Designing a nanobody against a putative bacterial pterin-4-alpha-carbinolamine dehydratase

Target dehydratase: MVTDNESLPLARKRCIPCEGGVDPLTKEQAEELLKQLNPEWTLVEGAGLLARSFSFPNYKKTIIFVNKVAAIAEGENHHPDMTVSYDNVGVELSTHAIDGLSENDFIVAAKIDELEA

Starting nanobody: QLQLVESGGGLVQAGGSLRLSCTASGSSYYMGWFRQGPGKEREFVAYIRIINGRTYYADSVKGRFTISRDNAKNTLYLQMNSLKSEDTAVYYCAAIQFVGEPWSVWGKGTRVTVSS

The predicted pose of the binder on its target:
Amino acid sequence: MVTDNESLPLARKRCIPCEGGVDPLTKEQAEELLKQLNPEWTLVEGAGLLARSFSFPNYKKTIIFVNKVAAIAEGENHHPDMTVSYDNVGVELSTHAIDGLSENDFIVAAKIDELEA
Amino acid sequence: QLQLVESGGGLVQAGGSLRLSCTASGSSYYMGWFRQGPGKEREFVAYIRIINGRTYYADSVKGRFTISRDNAKNTLYLQMNSLKSEDTAVYYCAAIQFVGEPWSVWGKGTRVTVSS
């Protein structure tokens, strides 16, 4: 089960609970996973944070996106922080239990990429 | 227009403590500290997420340094305890103004020298 998850593209994987005591991804590991995402995702330098901003033509489309992200997050039990305005959603992913990034952050980001309208 | 001004650098003996301050002229999404030692690349030290106060530290400083912020004064602090010679660097305050952006606003830096 776990080994099958490692062979899949990120968007097809399932998040695995990340308990404390597991090391965060190294910079090199995170940069490799970043290559699999939309190039607008950024690794915040030194910070254990994966972030992207999304823009929309109006509030209706903004909120539709928020709800789609919320559905992904609930399905994976791994939740981004979102900053929502009239026409913009800032999405930030990290794994608090390990004070850094885990593959789960990249899995959720990849599933968000598939929402592209 | 966001401007960051650091202060509090100086000479300190190993094992000592020092507190750096960074006054910001406006709002930002993240604030943090970086440092650049002699002949080295600039490296991350710590950050704080402004809206909820969440902090993150480089492994080399965990347990010794504490980042904090006074919202009323719009001032970021770095309390540095148990200083080591390898902490000698110019320390820069930095900010991210918008989600998904890099660290784009930088102070001029304040020098910390830790003598053995």

The site combines strands bearing target D81, T83 and E92 with loops bearing T42 to L49 and S94 to D99. Numbering is sequential along each chain and follows no antibody scheme. Structures and binding effects alike are computed rather than measured, and may be mistaken.

All mutations are in the binder, whose binding loops are CDR1, CDR2 and CDR3. The starting design is the first running best. It has no reliable placement on the target, so its contacts are unknown.

Q: Trial 1, Y47T+Y56E, replaces the tyrosines flanking CDR2 with a small polar residue and an acid. What happens?

A: The variant is predicted to bind worse. It also lacks a reliable placement, so no contacts explain the loss.

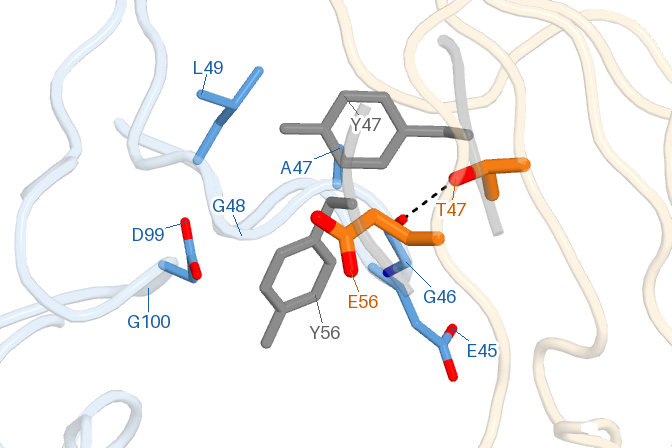
Y47T+Y56E near target A47 and D99, with old side chains gray, new ones orange and target residues blue. Dashes in these pictures mark polar contacts in a single prediction; some don't hold up in repeat predictions, and the text doesn't count them.

Q: Trial 2, Y30W+R54S, enlarges a CDR1 ring and removes a positive charge from CDR2. How does it fare?

A: The pair is predicted to weaken binding, and neither mutation can be singled out.

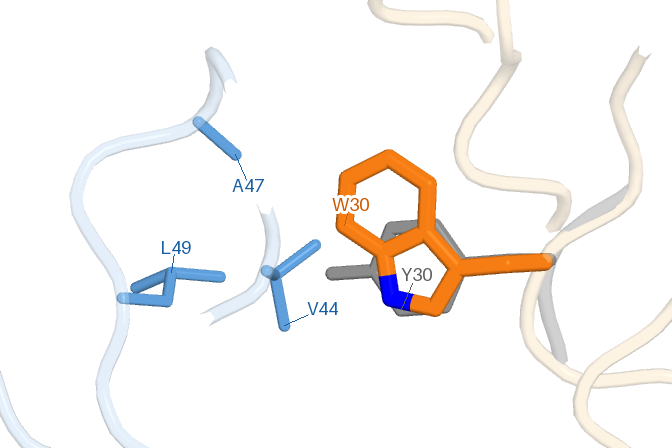
Y30W near target V44, A47 and L49, with the old binder overlaid on the new pose.

Q: Trial 3, Y30N+V99Y, takes a ring from CDR1 and adds one to CDR3. What follows?

A: This exchange is predicted to be deleterious, with the interface still undefined.

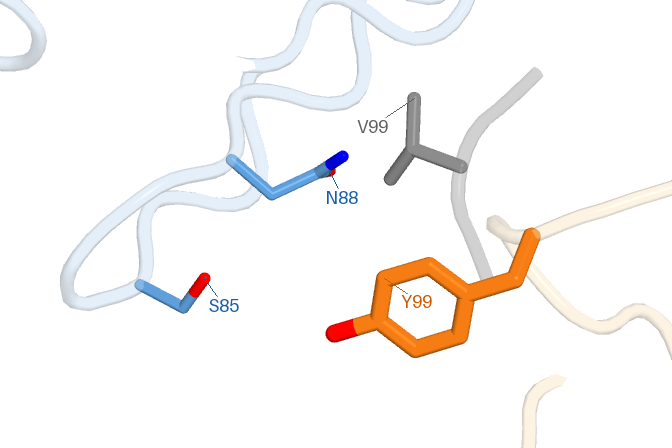
V99Y near target S85 and N88, with the old binder overlaid on the new pose.

Q: Trial 4, Y30R+Y56V, trades two tyrosines for a positive side chain and a small hydrophobic one. What is the effect?

A: Together they are predicted to impair binding. Although the site carries acids, no settled pose emerges with the added charge.

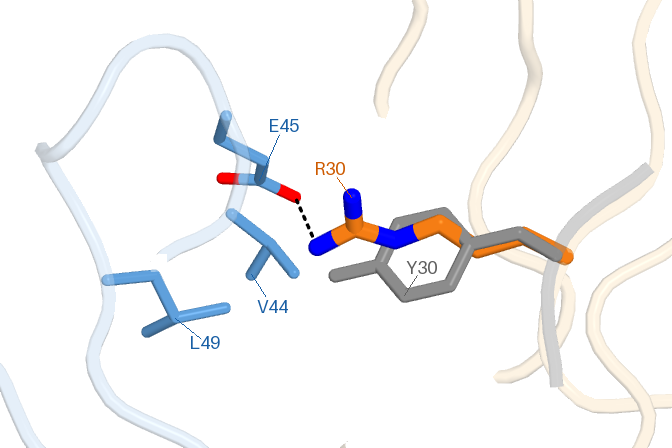
Y30R near target V44, E45 and L49, with the old binder overlaid on the new pose.

Q: Trial 5, Y29L+W103Y, makes a CDR1 residue aliphatic and shrinks a CDR3 ring. Better or worse?

A: It is predicted to bind worse, for reasons the uncertain structure cannot reveal.

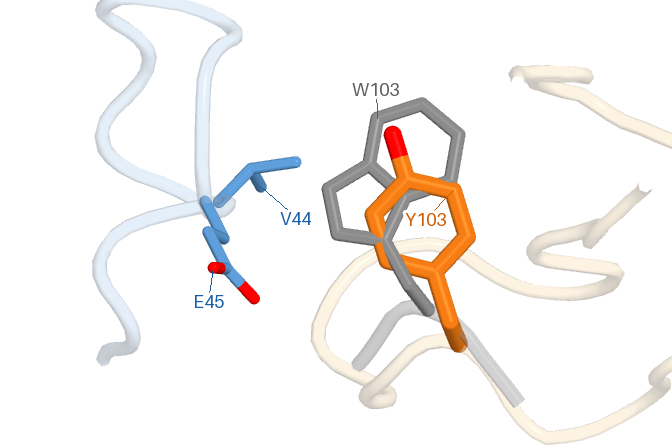
W103Y near target V44 and E45.

Q: Trial 6, R49G, removes a long, positive CDR2 side chain. What does that do?

A: The removal is predicted to weaken binding. Lost charge or a looser backbone could be responsible, but there are no dependable contacts to check.

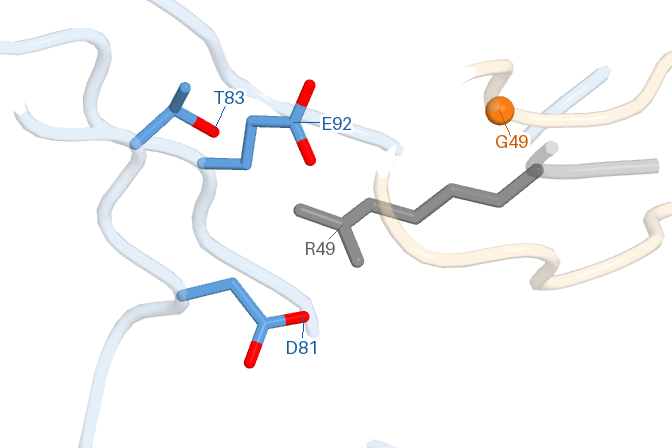
R49G near target D81, T83 and E92.

Q: Trial 7, Y29F+N52D, drops a CDR1 hydroxyl and puts an acid in CDR2. How does it compare?

A: The combination is predicted to be deleterious, and the binder's placement stays unresolved.

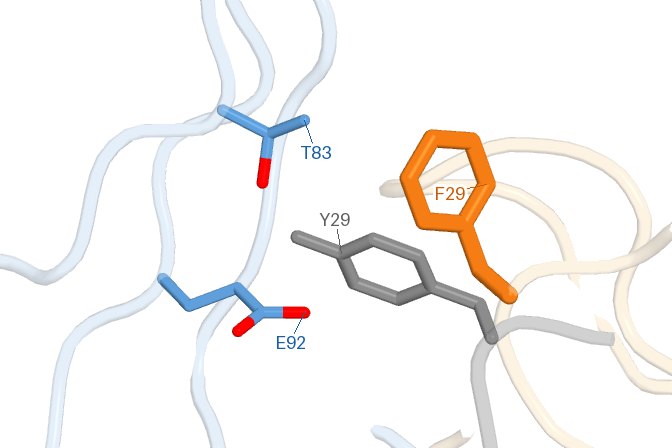
Y29F near target T83 and E92.

Q: Trial 8, Y30G+Y56F, strips one tyrosine of its side chain and another of its hydroxyl. What results?

A: This design is predicted to bind worse, again without a clear interface to interpret.

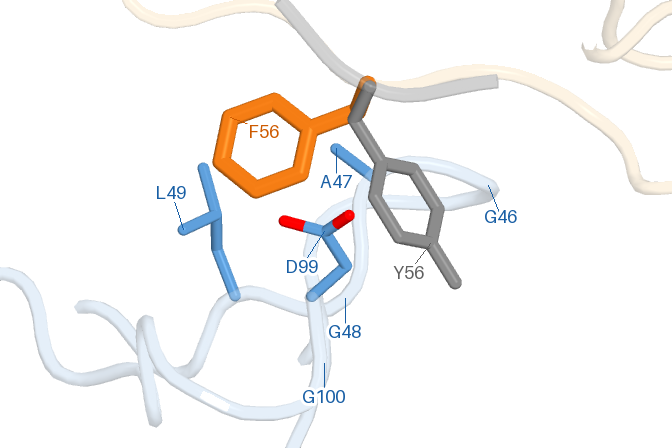
Y56F near target A47, L49 and D99.

Q: Trial 9, I51P, puts proline in CDR2. What happens?

A: It is predicted to improve binding and becomes the running best. The binder now has a defined pose, although P51 makes no lasting target contact. Proline restricts the backbone, so it may favor a loop shape that presents neighboring residues to the target.

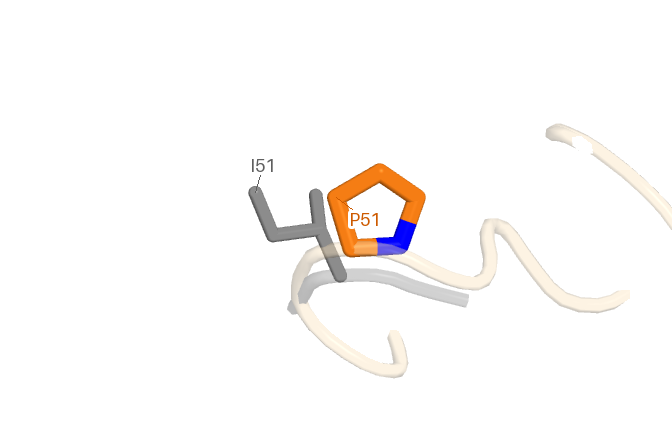
I51P, with no target residue close enough to draw.

Q: Trial 10 is Y56I+G100W. Binder Y56 rests against target A47 and D99, hydrogen-bonding to the latter's backbone, while the backbone of binder G100 in CDR3 bonds to target T42. What is the outcome?

A: The variant is predicted to bind far worse, and its pose becomes uncertain. Isoleucine cannot supply tyrosine's hydrogen bond, and tryptophan may crowd the CDR3 contact; either could contribute.

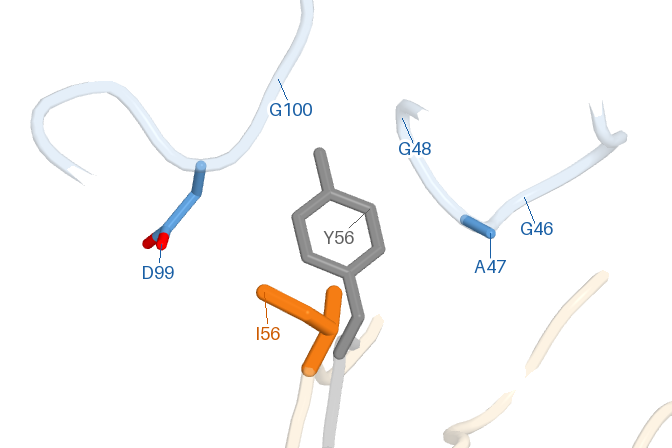
Y56I near target A47 and D99.

Q: Trial 11, R49H+Y56N, replaces that same tyrosine and an arginine that forms a salt bridge with target E92. How does it fare?

A: The pair is predicted to impair binding and leaves no dependable pose. Histidine, shorter and mostly uncharged, probably cannot keep the bridge, though Y56N may share the blame.

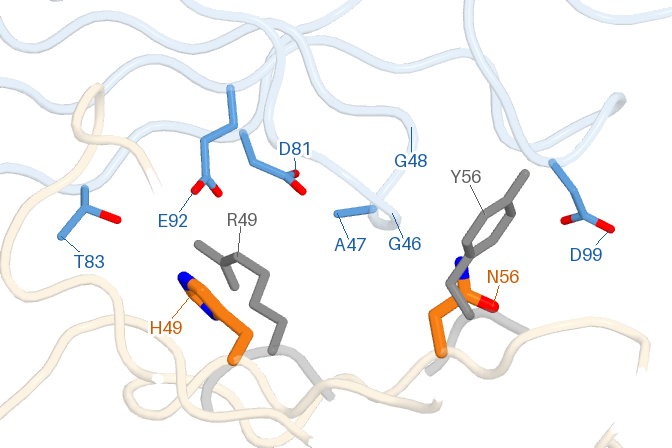
R49H+Y56N near target A47, D81, E92 and D99.

Q: Trial 12 is Y30W+R54L. Binder Y30 touches target L49 and hydrogen-bonds to E92, while binder R54 lies against target H96. What follows?

A: These mutations are predicted to weaken binding greatly. New contacts cannot be assigned, but losing polar groups suited to these partners is a plausible cause.

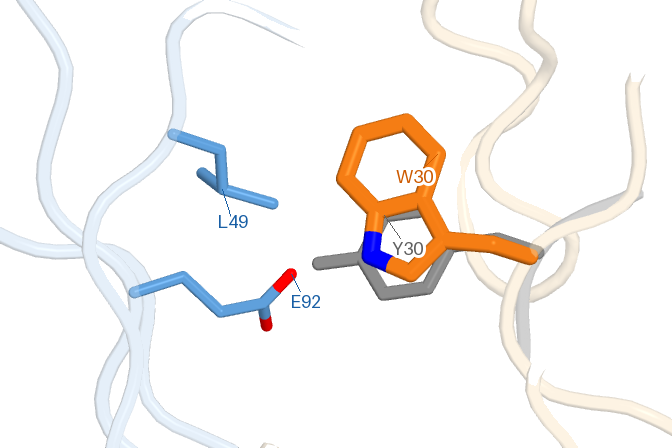
Y30W near target L49 and E92, with the variant overlaid on the earlier pose.

Q: Trial 13, Y30E, changes only the tyrosine that meets target L49 and E92. What is the effect?

A: It is predicted to be strongly deleterious, leaving the placement unclear. Glutamate gives up the ring and hydroxyl, and may also repel target E92.

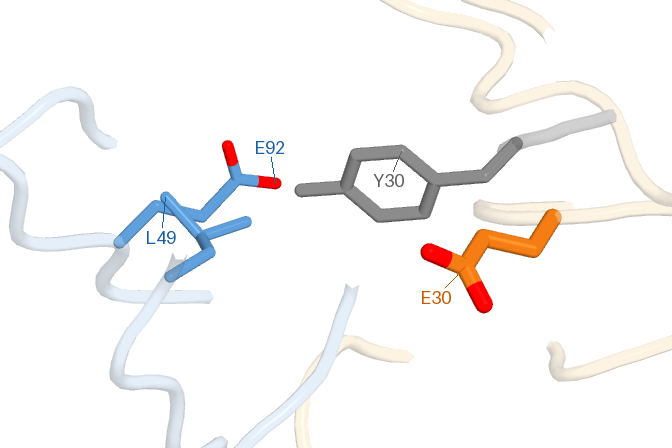
Y30E near target L49 and E92.

Q: Trial 14, G100I, adds a branched side chain where the binder's backbone bonds to target T42. Better or worse?

A: The design is predicted to bind far worse and loses its defined pose. This position may need glycine's small size or backbone freedom, which would also fit trial 10.

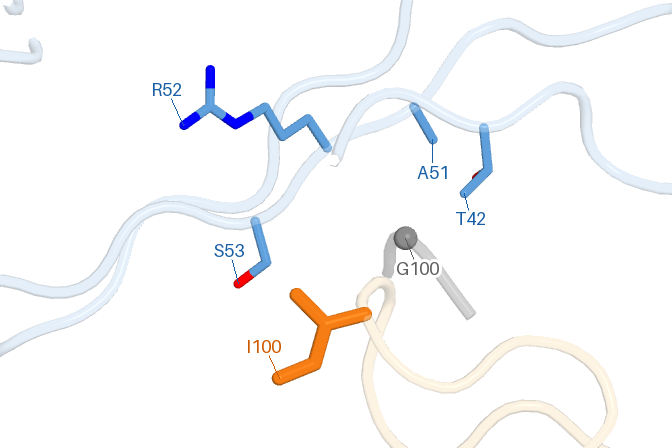
G100I near target T42, A51, R52 and S53.

Q: Trial 15 is Y29H+P102E. Binder Y29 leans on target T83, while P102 in CDR3 has no consistent target partner. What results?

A: The pair is predicted to strengthen binding greatly and joins I51P in the running best. Binder H29 touches and hydrogen-bonds to target E92, and binder E102 sits against target T42. Histidine may suit the acid as a compact donor, and removing proline may let CDR3 settle, but their contributions cannot be separated.

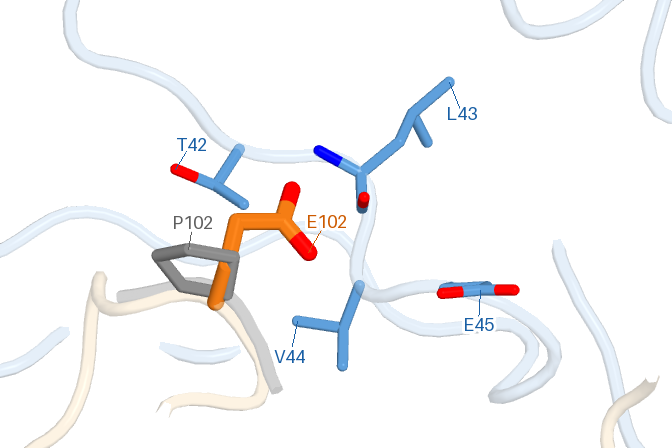
P102E near target T42, L43, V44 and E45.

Q: Trial 16 is S28A+Y56S. Binder S28 in CDR1 makes no persistent target contact, and Y56 now only grazes target A47, S94 and H96. How does it compare?

A: It is predicted to bind better and becomes the running best. Binder A28 gains no stable partner, while S56 hydrogen-bonds to target D99. A short hydroxyl side chain may suit this acid better than a loosely seated ring, though S28A could also contribute.

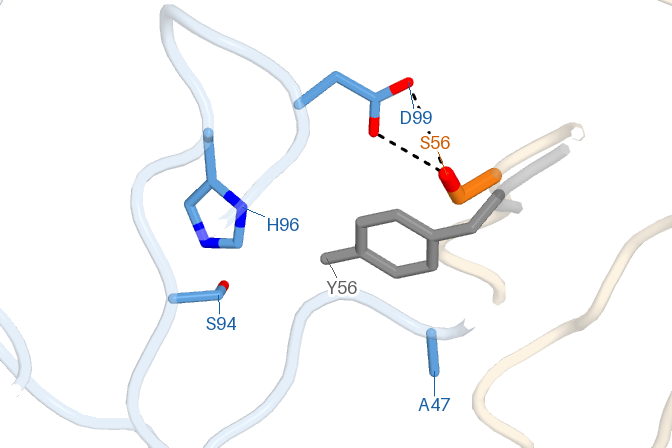
Y56S near target A47, S94, H96 and D99.

Q: Trial 17 is N52D+S56Y. Binder N52 has no regular target contact, and S56 bonds to target D99. What happens?

A: The change is predicted to impair binding. Binder D52 finds no steady partner, and Y56 merely brushes target A47 and D99. Binder Y47 gains a hydrogen bond to the backbone of target A47, apparently too little to offset the lost serine bond, the added charge, or both.

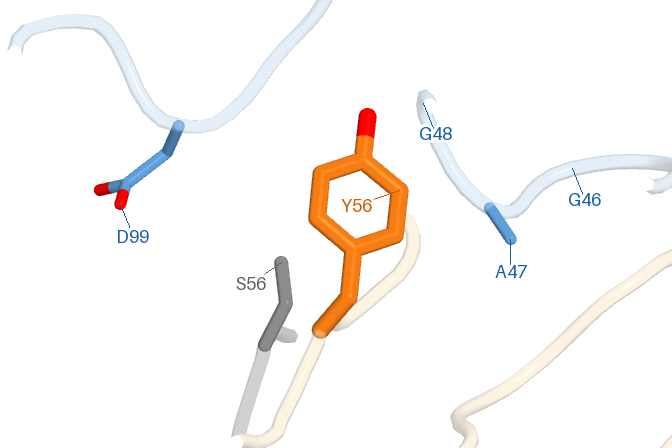
S56Y near target G46, A47 and D99.

The best design overall comes from trial 16. It carries S28A+Y29H+I51P+Y56S+P102E and is predicted to bind far better than the start, with a well-defined modelled interface.

Final nanobody: QLQLVESGGGLVQAGGSLRLSCTASGSAHYMGWFRQGPGKEREFVAYIRIPNGRTSYADSVKGRFTISRDNAKNTLYLQMNSLKSEDTAVYYCAAIQFVGEEWSVWGKGTRVTVSS

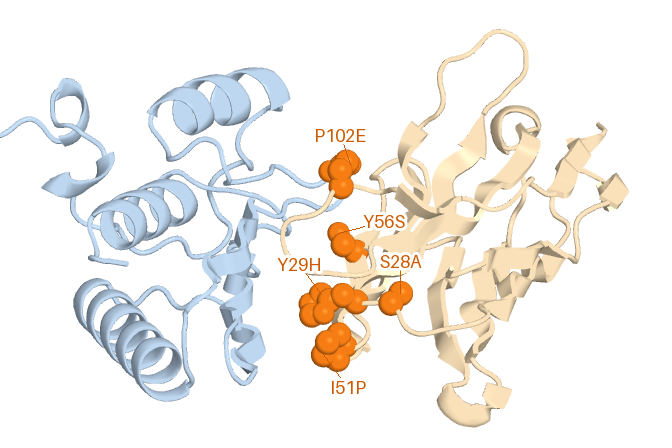
The final complex, with the target pale blue, the binder pale orange and side chains that differ from the start as orange spheres.

The predictions favor hydrogen-bond donors and positive charges facing the target's acids. Target E92 is met by binder H29, Y30 and R49, target D99 by binder S56 and K62, and target E45 by binder R42. Binder R54 adds a hydrogen bond to target H96.

Aromatic side chains cover the target loop from V44 to L49, through binder Y30, F34, F44, Y47 and W103, while binder V99 lies against target G90 and E92. Most of these roles rest on modelled contacts rather than isolated mutations.

Single mutations give the clearest guidance: the predictions favor proline at binder position 51, tyrosine at 30, arginine at 49 and glycine at 100. They disfavor an acid at 30, loss of the long positive side chain at 49, and bulk at 100, where the binder's backbone meets target T42.